# Designing a minibinder for prefoldin subunit 1

The target is prefoldin subunit 1 from Saccharomycetales.

Target sequence: MSVPPEALQKVLLEMDNQLNKTQSDLSSTNYQLAQIDASLNAIKVSKTNLVRLCNNDERVWQGVGKAFVSDDVSSYLASVSQEEKVMSQSKEALEKKKHYLDTTLNNTLENMARIVNPSKN

Starting binder sequence: SPPPFGGEGMMAVARAAVEVYKENPDDGEVQRILREAFQSDLDNLQEYGDDPDFAELIALLKEALA

All structures and binding effects here are computed rather than measured, and may be mistaken.

## The binder's loops and the target's Y100

Problem: The claim is that the binder mutations D41A/Y48R would impair recognition of the target. True?

Solution: True, predicted recognition is greatly impaired. In the starting binder, D41 hydrogen-bonds to the target's N111 and Y48 rests against its Y100. The mutant cannot be placed reliably. Losing either the polar group or the ring could be responsible.

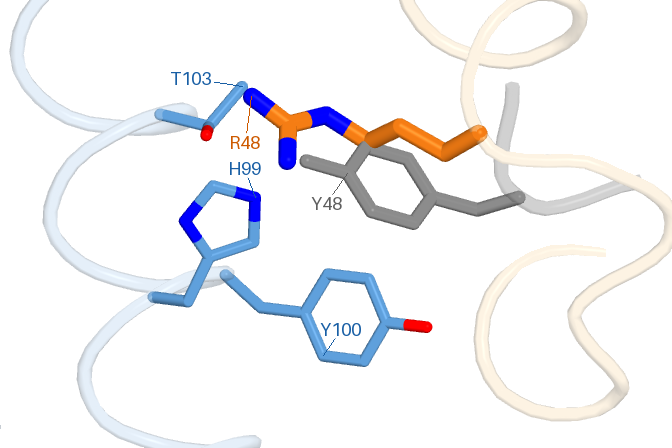
Y48R overlaid on the earlier pose near target H99, Y100 and T103, with the old side chain gray, the new one orange and target residues blue. In every panel, a dashed line is a polar contact in that particular model; the discussion ignores those that don't recur across predictions.

Problem: How would you describe the impact of F5D/L34M on binding?

Solution: Negative, the prediction says. Binder F5 lies against target K97 and Y100, and L34, in helix 2, against target L8 and V11. No dependable pose emerges. Aspartate is probably a poor substitute for a greasy ring, though methionine may share the blame.

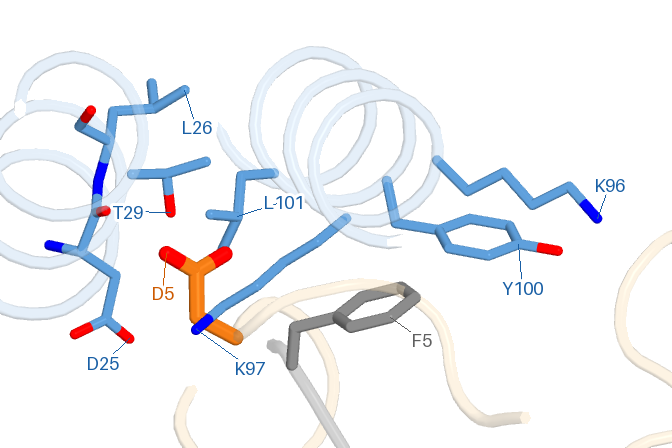
F5D overlaid on the earlier pose near target D25, K97 and Y100.

Problem: Which way does affinity move with F5Y/L34Y?

Solution: Downward, as modelled. Position 5 keeps its ring but gains a hydroxyl, and position 34 grows bulkier. With the pose again uncertain, contacts cannot tell us which matters.

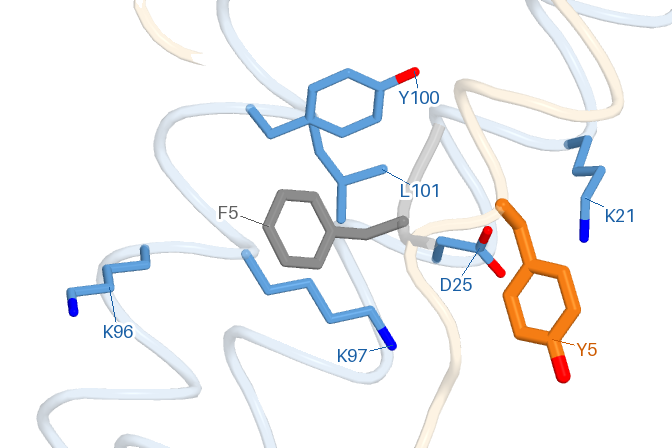
F5Y near target D25, K97 and Y100.

Problem: True or false: Y48F/D51E would outperform the parent sequence, still the starting binder.

Solution: True, it is predicted to do far better, and it becomes the parent sequence. Where Y48 touched target Y100, F48 meets K96, H99 and Y100. D51 had no stable partner, but the longer E51 forms a salt bridge with target K96. Shedding the hydroxyl may let the ring settle in, although the two mutations cannot be credited separately.

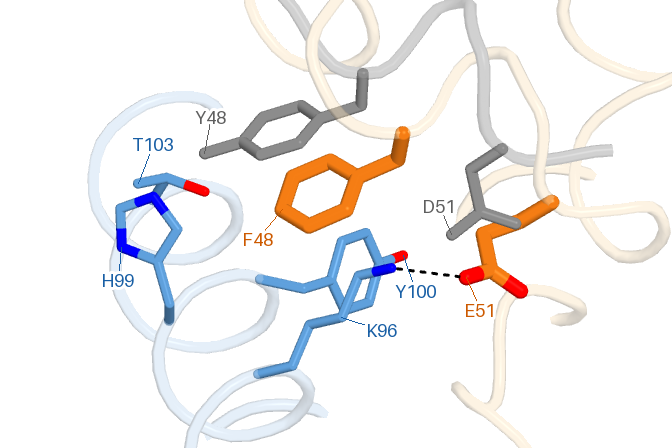
Y48F/D51E with target K96, H99, Y100 and T103.

Problem: Before I put N44E/F48Y on the order sheet, does it hurt binding?

Solution: Yes, predicted binding suffers badly. N44, in helix 2, loses its hydrogen bond to target T103 and its contact with N107, while the restored tyrosine finds no lasting partner. The binder shifts, and its F5 leaves target K96, K97 and Y100. This fits a preference for phenylalanine at 48, but the new charge at 44 could also explain it.

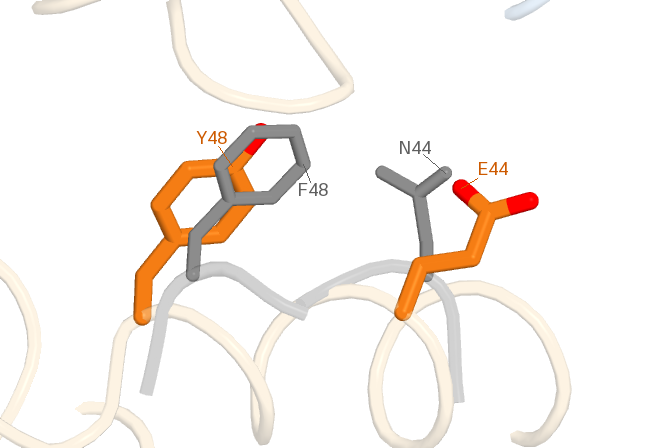
N44E/F48Y with the old binder overlaid on the new pose and no target residue close enough to draw.

## Helix 2 and its neighbours

Problem: Consider A17M/A37V/E47L. Does it raise, lower or preserve binding?

Solution: It roughly preserves predicted binding, and the parent sequence stays. M17 and V37 touch target V11 and N111 respectively, just as the alanines did, so the added bulk finds no new partner. L47 gives up the glutamate's hydrogen bond to target H99, which appears dispensable unless the other mutations compensate.

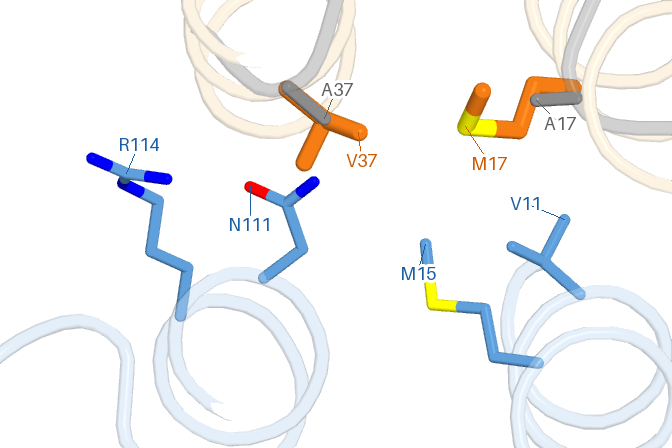
A17M/A37V with target V11, M15, N111 and R114.

Problem: Suppose someone says S40H/F48Q would impair recognition. Is that true?

Solution: Yes, the computed loss is large. H40 trades serine's hydrogen bond to target N107 for bonds to E110 and R114. Q48 bonds to target T103 but abandons K96, H99 and Y100. New polar contacts seem unable to replace the ring's broad nonpolar surface, although histidine may itself be costly.

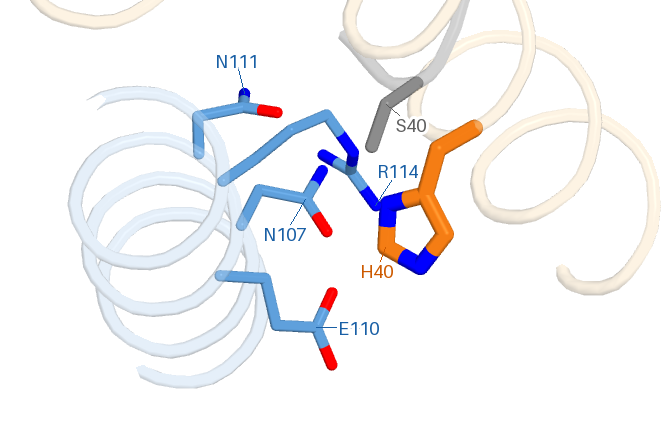
S40H with target N107, E110, N111 and R114.

Problem: What impact would you expect from V13A/D41N/E51D?

Solution: A strongly negative one, by prediction. A13, in helix 1, keeps target E14 and M15 but loses Q18. N41 still bonds to target N111 but, unlike aspartate, not to N107. The shorter D51 drops the salt bridge to target K96. Each mutation gives something up, so this mutant singles out none.

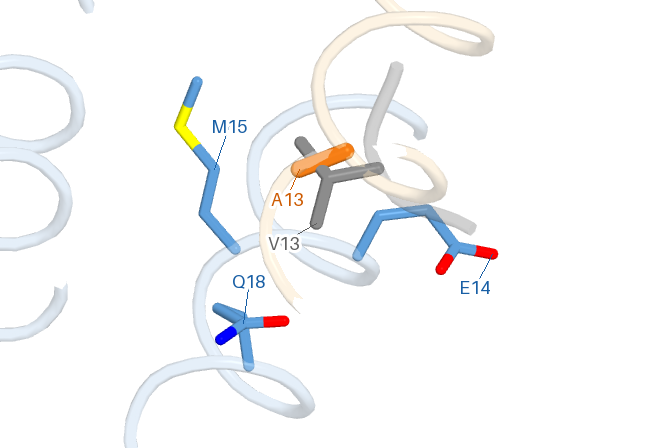
V13A with target E14, M15 and Q18.

Problem: In which direction does E36T/F48M move affinity?

Solution: Sharply downward, in the model. E36 only grazed target R114, whereas T36 contacts R114 and N121. However, M48 holds none of the ring's partners, the binder shifts, and its F5 loses target K96, K97 and Y100. Methionine is nonpolar too, so the flat aromatic shape may be what counts.

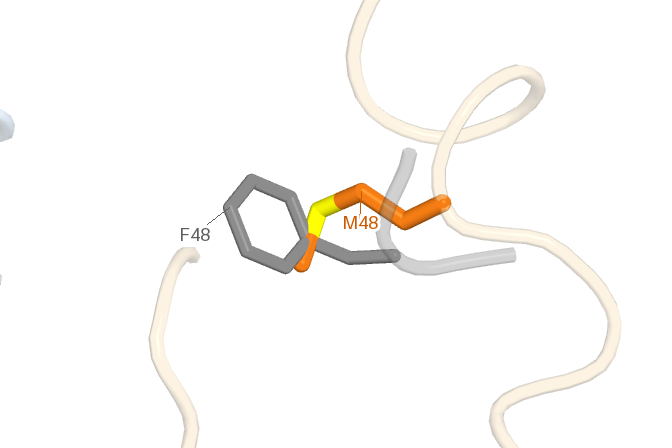
F48M with the old binder overlaid on the new pose and no target residue close enough to draw.

Problem: True or false: E29H/L34H/A37Q would outperform the parent sequence.

Solution: False, it is predicted to fall far short. In the parent sequence, E29 brushes target P5 and P118, L34 contacts L8, and A37 sits against N111. The mutant has no trustworthy pose. Polar histidine plausibly suits target L8 less than leucine does, but contacts cannot confirm this.

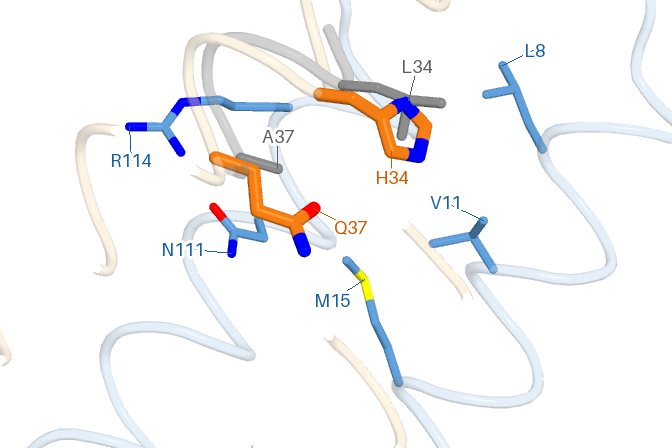
L34H/A37Q with target L8, V11, M15, N111 and R114.

## Helix 1 and the start of helix 2

Problem: Would I hurt binding by ordering G7A/M10Q/E29I?

Solution: No, it is predicted to help, and this mutant becomes the parent sequence. Binder A7, like the glycine, only skims target Y100. Q10 replaces methionine's contacts with target Y100 and T104 by a hydrogen bond to Y100. I29 settles against target P5, a nonpolar ring that glutamate scarcely reached. Either contact could contribute, as could alanine's greater liking for helices.

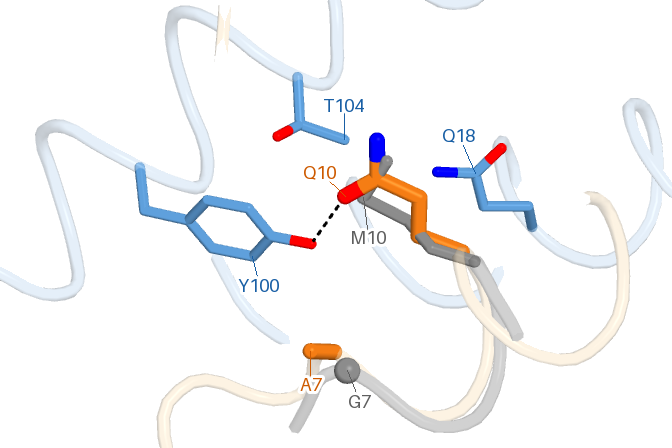
G7A/M10Q with target Q18, Y100 and T104.

Problem: Take G9P/R32K. Is binding raised, lowered or preserved?

Solution: Predicted binding is raised, and both mutations join the parent sequence. G9 hardly reached target Q18 and K21, while P9 lies against both. Proline is often tolerated in a helix's first turn and may stiffen this one. K32 loses arginine's hydrogen bond to the target's P118 backbone, and salt bridges from binder E8 to target K21 and binder E36 to target R114 also disappear. Proline therefore looks the likelier helper, though it is not tested alone.

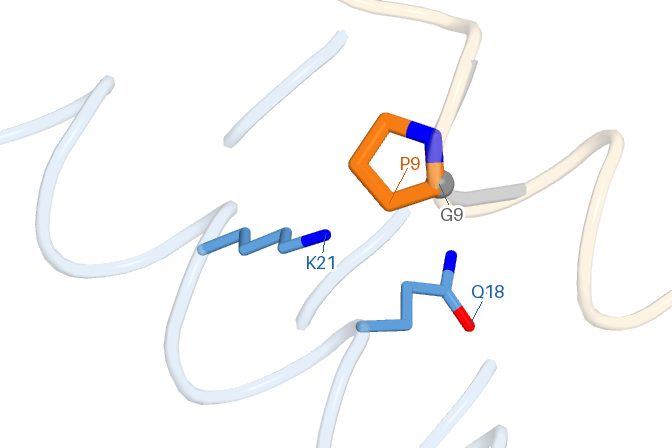
G9P with target Q18 and K21.

Problem: The statement is that A16L/V20T/I33T would impair recognition. True?

Solution: Not true; predicted recognition stays about level, and the parent sequence is kept. L16 contacts target K10, V11 and E14, where alanine made little contact. T20 keeps valine's partners, target A7 and V11. T33 retains target L8 and I115 but exchanges P118 for R114. Threonine's branched shape may stand in adequately, or gains and losses may cancel.

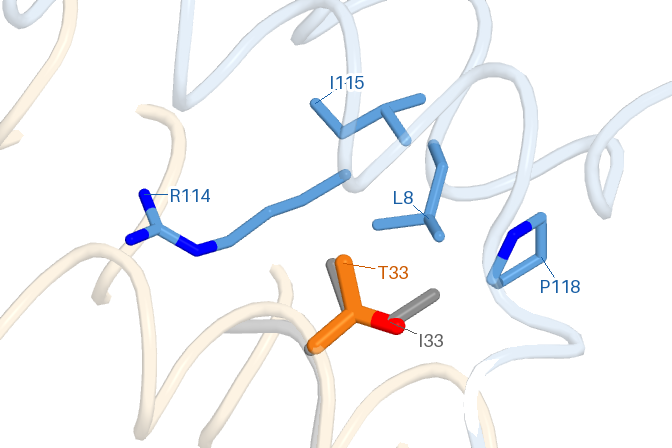
I33T with target L8, R114, I115 and P118.

Problem: How would you rate the effect of V13A/I29V on binding?

Solution: Negligible, most likely, so the parent sequence stands. A13 keeps target E14, M15 and Q18 this time, and V29 loosens its hold on target P5. Binder E51 regains a salt bridge to target K96 that had lapsed. Since V13A is tolerated here, D41N or E51D more probably caused the earlier predicted loss.

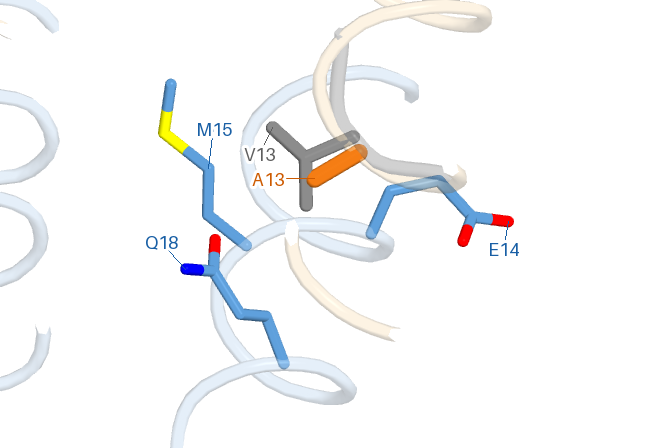
V13A with target E14, M15 and Q18.

## Around the target's L8 and Y100

Problem: Where does affinity go with E23P/L34I?

Solution: Far downward, as computed. The binder adopts a different pose. P23 touches target L8, where glutamate had no steady partner, and I34 adds target V3 and I115 to leucine's L8. Extra contacts do not guarantee a better design. Proline late in helix 1 may distort it, or isoleucine's branching may fit poorly.

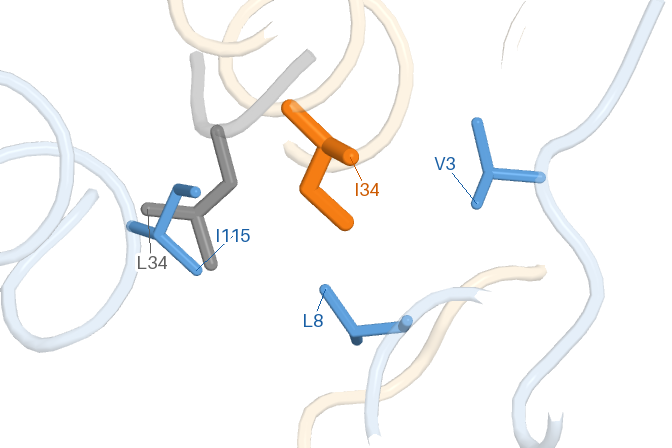
L34I with target V3, L8 and I115, the old binder overlaid on the new pose.

Problem: True or false: F5E/F54Y would beat the parent sequence.

Solution: False, it is predicted to do far worse. Y54, in helix 3, still touches target Y100. E5, however, loses the ring's contacts with target K96, K97 and Y100 and lies near the target's like-charged D25. Binder P3, P4 and A7 lose contacts too. Lost packing and repulsion are the likely causes, which could also apply to F5D.

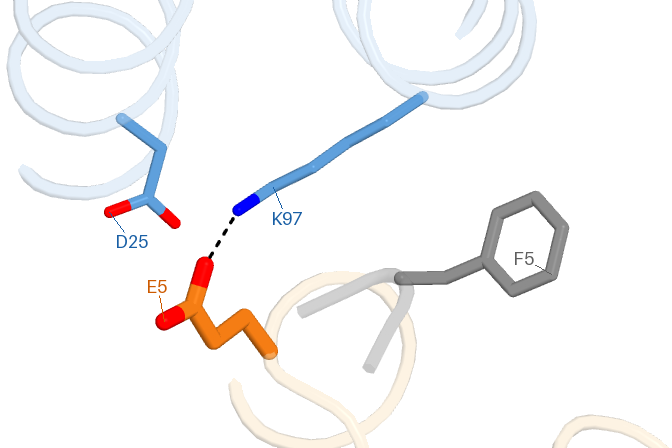
F5E with target D25 and K97, the old binder overlaid on the new pose.

## What this target wants from a binder

The best design carries G7A/G9P/M10Q/E29I/R32K/Y48F/D51E. It is predicted to bind far better than the start, with a confidently modelled interface.

Final sequence: SPPPFGAEPQMAVARAAVEVYKENPDDGIVQKILREAFQSDLDNLQEFGDEPDFAELIALLKEALA

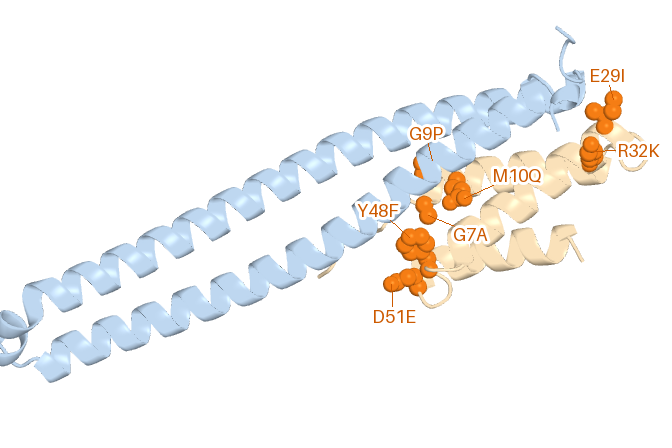
The final complex, with the target pale blue, the binder pale orange and side chains that differ from the start as orange spheres.

The predictions favor a nonpolar cluster around target Y100, built from binder F5, L45, F48 and F54, with Q10 adding a hydrogen bond. Every mutant replacing F5 or F48 fares worse, even with tyrosine, although each carries another mutation.

Along helix 2, they favor nonpolar side chains facing target P5, L8 and I115: binder I29, V30, I33 and especially L34, which is never replaced without a predicted loss. Farther along, they favor compact polar residues, binder S40, D41 and N44, facing target T103, N107 and N111. Binder P9 against target Q18 and K21 is favored too, as is glutamate at 51, though its salt bridge comes and goes.

Binder positions 13, 16, 17, 20 and 47 appear more forgiving, and 29 and 33 accept smaller branched side chains. The predictions argue against an acid at position 5, a non-aromatic residue at 48 and, less certainly, proline late in helix 1.